# Substitutions in a nanobody directed at an ArsR/SmtB family transcription factor

An arginine, long and positively charged, lies on a helix of the target, an ArsR/SmtB family transcription factor from Photobacterium. Around it are a glycine, a proline and two acidic residues, which form part of the site addressed by the binder, a 123-residue nanobody.

Target sequence (possibly a single domain): MNTEQATTLFDSLSSGVRLDAWRLLVKAGFEGKVAGEMAREMDIAPNALSFHLKAMLHAGLVSVEQQGRFQRYRANIPVMMDLIAYLTENCCAGETDTECHPDKLSACCPDNRSKRN

Starting binder: QVQLVESGGGLVQAGGSLRLSCAASGADLSFLDMTWFRQAPGKEREFVAAVMAKSGSTTYLPSVKGRFTISRDNAKNTVYLQMSSLKPEDTAVYYCGGSEYVDDDDGDYEEYWGQGTQVTVSS

All structures and outcomes here are computed predictions, and none has been tested by experiment. Residues are numbered sequentially along each chain, without an antibody numbering scheme.

In the starting model, the binder's third complementarity-determining loop, CDR3, lies across target G36, R40 and P46 and reaches R69 and F70. CDR1 and CDR2 meet the target from D43 to N47, and framework aromatics cover target N47, A48 and F51. Each variant is made from the best design so far and compared with it.

1. The substitutions D104E+D106E, both in CDR3, are predicted to enhance affinity. Each keeps the negative charge and adds one methylene group. Binder D104 has no steady contact, whereas E104 lies against target R40 and forms a hydrogen bond with it involving the backbone. Position 106 remains peripheral, brushing target E37 before and V34, E37 and F70 afterward. Longer reach toward R40 is a plausible explanation, although neither substitution is tested alone. Both are carried forward.

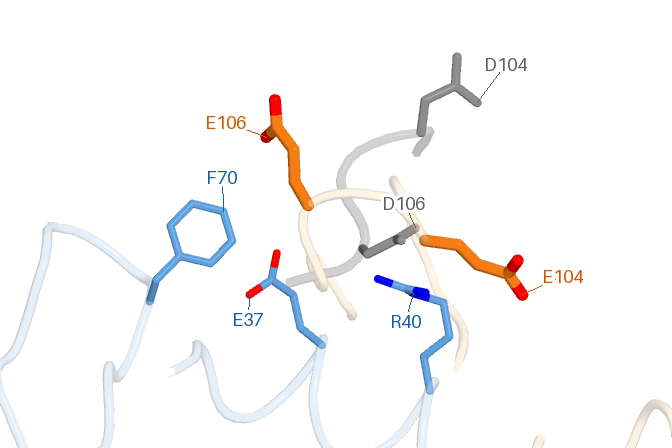
D104E+D106E near target E37, R40 and F70, with old side chains in gray, new ones in orange and target residues in blue. Here and below, any dashes link polar atoms that lie close in one sampled model; only those that persist from model to model count as bonds in the text.

2. With Y109D, the binder's predicted hold on the target loosens greatly. The CDR3 tyrosine rests on target G36 and P46, and the aspartate variant cannot be placed on the target with confidence. Glycine and proline offer a surface well suited to a flat ring, and a short, charged group probably covers it poorly. Y109 stays.

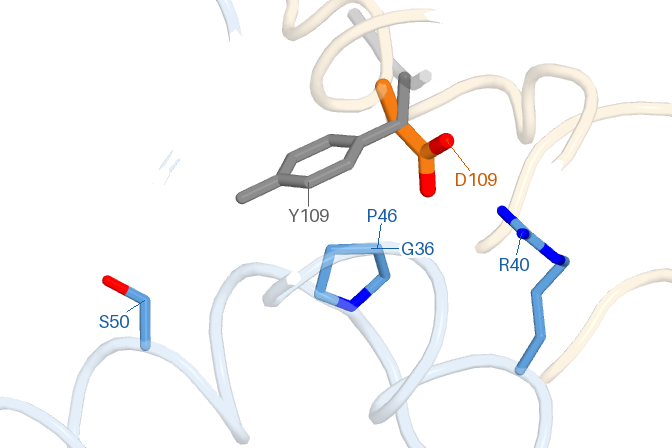
Y109D beside target G36, R40, P46 and S50.

3. If S55N is introduced into CDR2, binding is expected to stay about the same. In this design the serine only grazes target D43, and asparagine does likewise. Exchanging one lightly engaged polar residue for another appears to cost little, and the serine is kept.

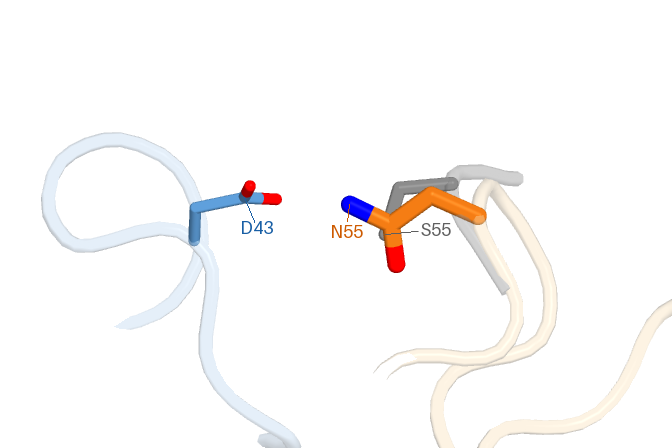
S55N beside target D43.

4. The M52A variant shows better predicted binding. The CDR2 methionine lies against target I44 and A45, while alanine gives up those contacts and just reaches D43. Binder S55 now forms a hydrogen bond to target D43. Removing bulk may let the loop settle where this bond can form, repaying the lost hydrophobic contact. The variant becomes the best design so far.

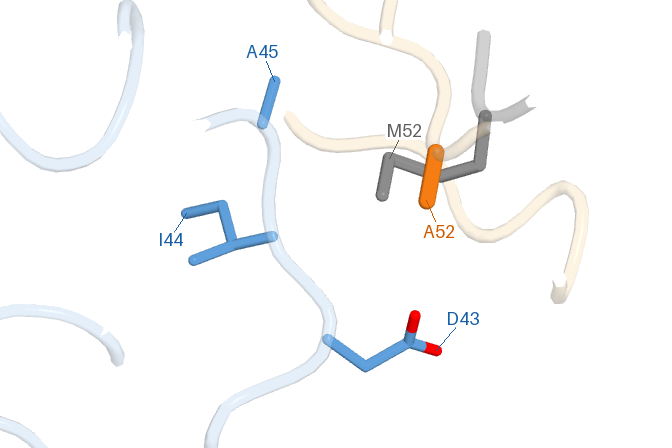
M52A with target D43, I44 and A45.

5. Introducing T59F+Y101I sharply lowers predicted affinity, and no reliable model of the complex emerges. Binder T59, in CDR2, only skims target I44. Y101, in CDR3, lies against target R40 and P46 and hydrogen-bonds to the backbone of G36 and R40. Isoleucine has neither a ring nor a hydroxyl, which makes it the likelier cause, but the added bulk at 59 may contribute. Neither is kept.

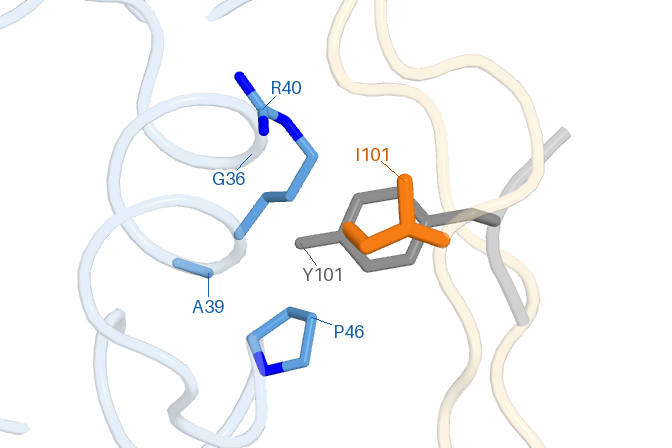
Y101I among target G36, A39, R40 and P46.

6. Made again in the design that now carries A52, S55N severely impairs predicted binding. This time the serine has a hydrogen bond to target D43 to lose, and asparagine makes only glancing contact. The contrast with variant 3 suggests that the cost of a substitution depends on how neighboring residues position the loop. S55 stays.

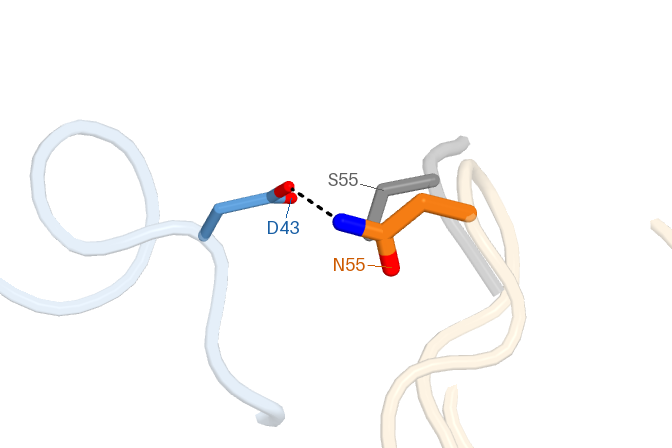
S55N beside target D43, in the design carrying A52.

7. G107D, in CDR3, is predicted to reduce affinity greatly. The glycine sits lightly against target V34, G36, E37 and F70. Aspartate presses on G36 and E37 and forms a salt bridge with R40, but also brings its negative charge close to that of E37. Binder E104 stops resting on R40, while T35, Y101 and E106 gain contacts. Repulsion and a disturbed loop apparently outweigh these gains, and the glycine is kept.

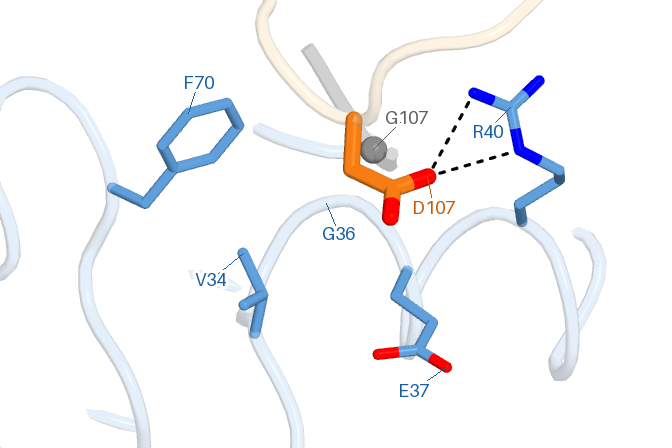
G107D among target V34, G36, E37, R40 and F70.

8. With D33N+G107L, the modelled hold on the target loosens drastically, and the binder's position becomes uncertain. D33, in CDR1, lies against target A45 and P46, and asparagine keeps its shape while removing its charge. Leucine adds a bulky side chain where glycine has none. Crowding at 107 is plausible, but the two effects cannot be separated. Both substitutions are dropped.

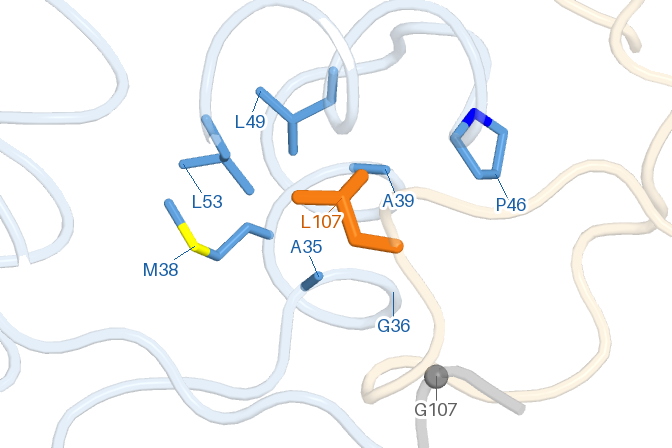
G107L laid onto the earlier design's pose, with target residues including A35, G36, A39 and P46.

9. If A52S+Y109H is introduced, binding is expected to weaken greatly. Serine 52 gains close contact and a hydrogen bond with target D43, but histidine 109 keeps only P46, losing G36. Binder Y101 also loses its bond to the G36 backbone and E104 no longer rests on R40, while framework E46 picks up target F51. These changes suggest a shifted CDR3, though neither substitution is isolated. The pair is not kept.

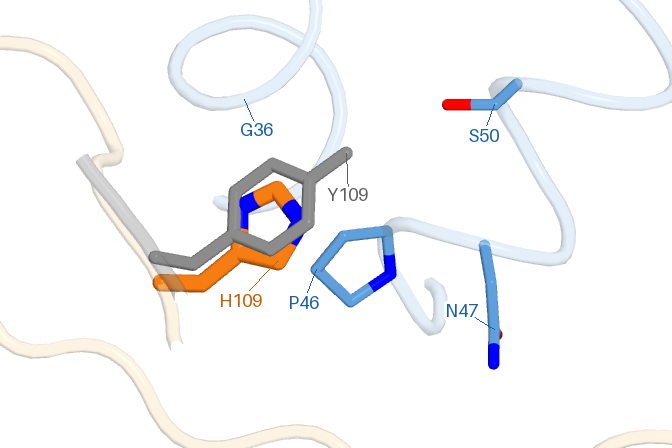
Y109H beside target G36, P46, N47 and S50.

10. The S55F+G107D variant shows far poorer predicted binding. Phenylalanine 55 leans on target D43 without hydrogen-bonding to it, and binder S57 supplies a bond instead. Aspartate 107 again bridges to target R40, sits close to the like charge of E37 and costs E104 its close fit against R40. Because G107D alone is already very damaging, little can be concluded about S55F. Neither is carried forward.

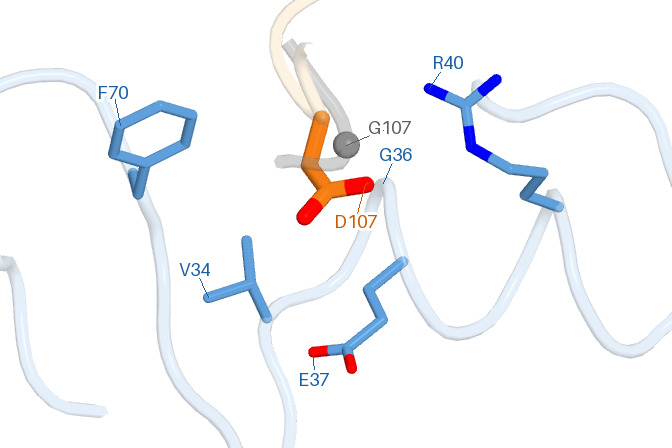
G107D, from the S55F+G107D variant, among target V34, G36, E37, R40 and F70.

11. Introducing G107Y lowers predicted affinity by a wide margin. Tyrosine replaces the glycine's faint contacts with firm ones to target G36, E37 and R40, but binder E104 loses both its hydrogen bond and its close contact with R40. Since this side chain is uncharged, repulsion cannot be the whole problem at 107. The loop probably needs the small size or backbone freedom of glycine, which is retained.

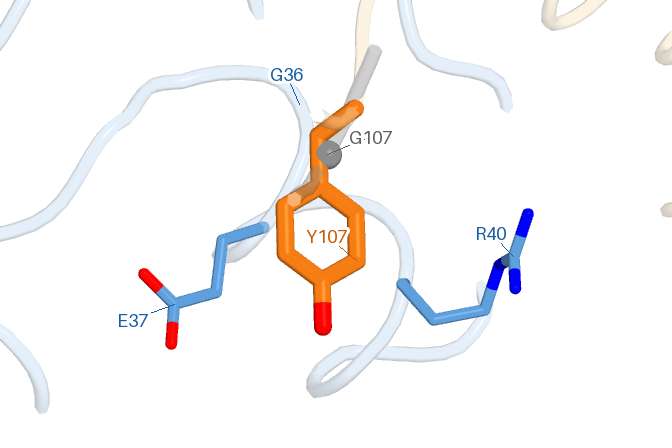
G107Y against target G36, E37 and R40.

12. Swapped into the best design so far, Y109V impairs predicted binding. Valine still meets target P46 but not G36, which binder Y101 now contacts. A small hydrophobic group seems to replace only part of what tyrosine provides, and the substitution is dropped.

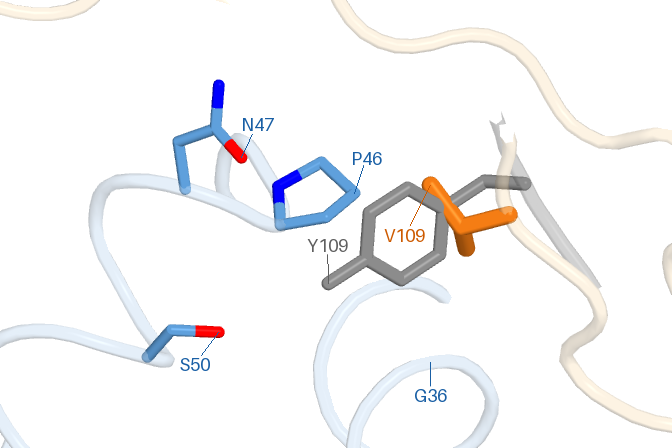
Y109V beside target G36, P46, N47 and S50.

13. D33S+G107K is predicted to reduce affinity. Serine 33 keeps target A45 but loses P46. Lysine 107 lies against target E37, an opposite charge, yet forms no salt bridge. Binder E104 again loses its hold on R40, although E106 meets that arginine and Y101 meets G36. The pattern resembles that of other substitutions at 107, but D33S may share the responsibility. Neither is kept.

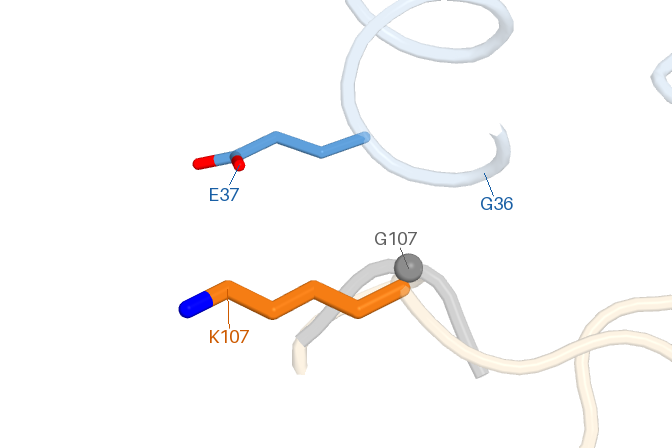
G107K beside target G36 and E37.

14. With Y109F, the predicted hold on the target loosens greatly. Phenylalanine covers target G36 and P46 as tyrosine does, and binder T59 gains a contact with target V17. The contacts do not explain the loss. The missing hydroxyl may matter, but valine also lacks it and fares less badly. Y109 stays.

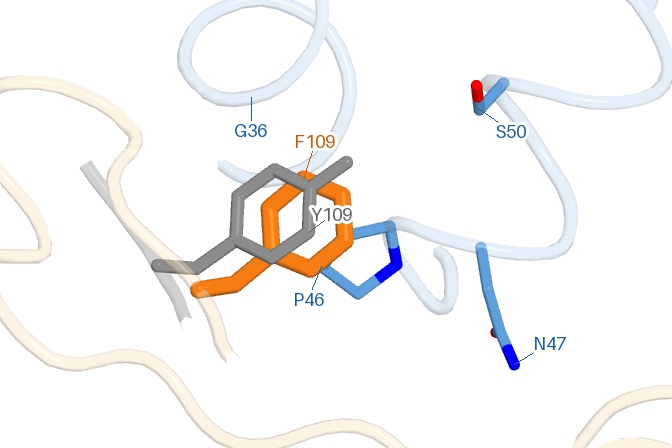
Y109F beside target G36, P46, N47 and S50.

15. If D105S+G107S is introduced into CDR3, binding is expected to weaken severely. Position 105 loses its charge and its faint contacts with target E37 and R40, while serine 107 brushes the same residues as glycine. Binder E106 forms a salt bridge with R40 as E104 lets go of it. Even a small side chain at 107 may rearrange the loop, though D105S could also be responsible. Both are dropped.

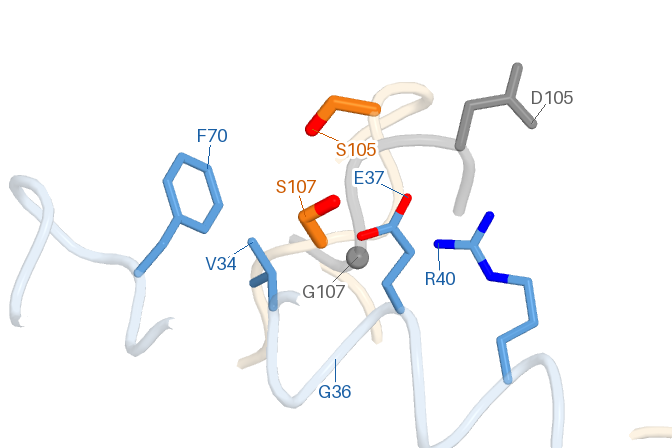
D105S+G107S near target V34, G36, E37, R40 and F70.

16. The E111D variant shows better predicted binding. This CDR3 glutamate lies against target N47, which the shorter aspartate scarcely reaches. Elsewhere, binder D33 and E104 both gain salt bridges with target R40 and Y101 settles on G36, while the backbone hydrogen bonds linking Y101 and E104 to R40 are lost. The benefit is probably indirect, a small repositioning that improves charge pairing around the arginine. D111 is carried forward.

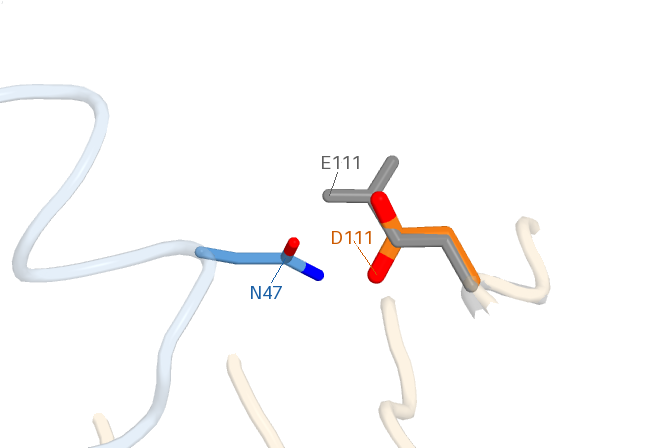
E111D beside target N47.

17. Introducing E110R leaves predicted affinity about the same. Although this CDR3 glutamate pairs with target R69 in the starting model, it has no steady contact in the best design so far, and neither does arginine. That probably explains why a charge reversal is tolerated. E110 is kept.

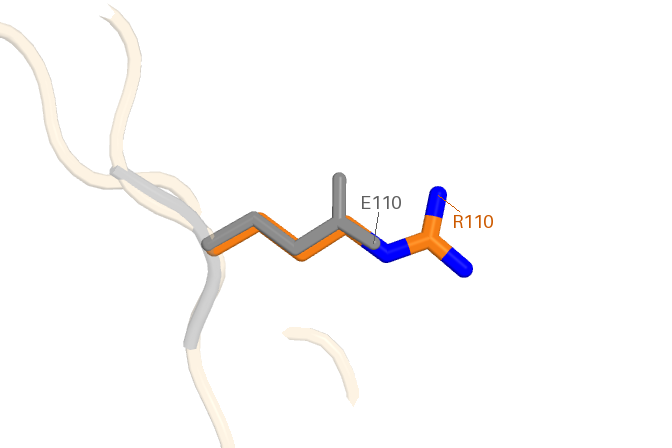
E110R, with no target residue close enough to be drawn.

18. Made in the best design so far, D105N+Y109L greatly impairs predicted binding and leaves no trustworthy placement of the binder. D105 only grazes target E37, whereas Y109 covers G36 and P46. The earlier variants at 109 point to the loss of tyrosine, although D105N is not tested alone. Neither is kept.

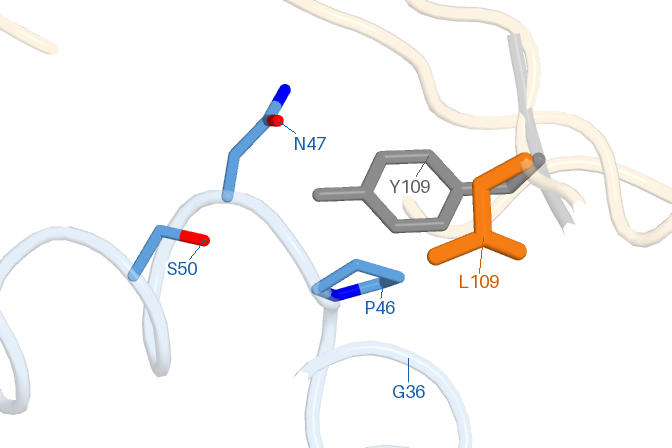
Y109L laid onto the earlier design's pose, beside target G36, P46, N47 and S50.

The best design overall is variant 16, which carries M52A+D104E+D106E+E111D. It is predicted to bind far better than the starting nanobody, and its interface is modelled with moderate confidence.

Final binder: QVQLVESGGGLVQAGGSLRLSCAASGADLSFLDMTWFRQAPGKEREFVAAVAAKSGSTTYLPSVKGRFTISRDNAKNTVYLQMSSLKPEDTAVYYCGGSEYVDEDEGDYEDYWGQGTQVTVSS

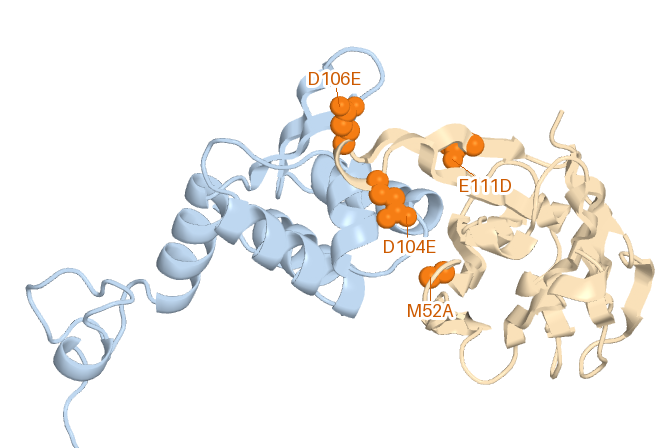
The final complex, with the target in pale blue, the binder in pale orange and side chains that differ from the start as orange spheres.

For this target, the predictions favor acidic binder residues facing its arginines, with D33 and E104 at R40 and D108 at R69. They favor tyrosines at binder positions 101 and 109 over target G36 and P46, and at 109 even phenylalanine is a poor replacement. In CDR2, a small residue at 52 and serine at 55 suit target D43, while the shorter aspartate is preferred at 111 in CDR3. Binder S99 hydrogen-bonds to target N47, and framework F37, F47 and W113 cover target N47, A48 and F51, though these positions are never varied.

The changes to avoid are replacing either tyrosine, breaking the bond from binder S55 to target D43, and adding a side chain at binder G107, especially one that is bulky or brings negative charge near target E37. New contacts do not ensure better predicted binding, and the models favor designs that leave CDR3 seated against the target with E104 resting on R40.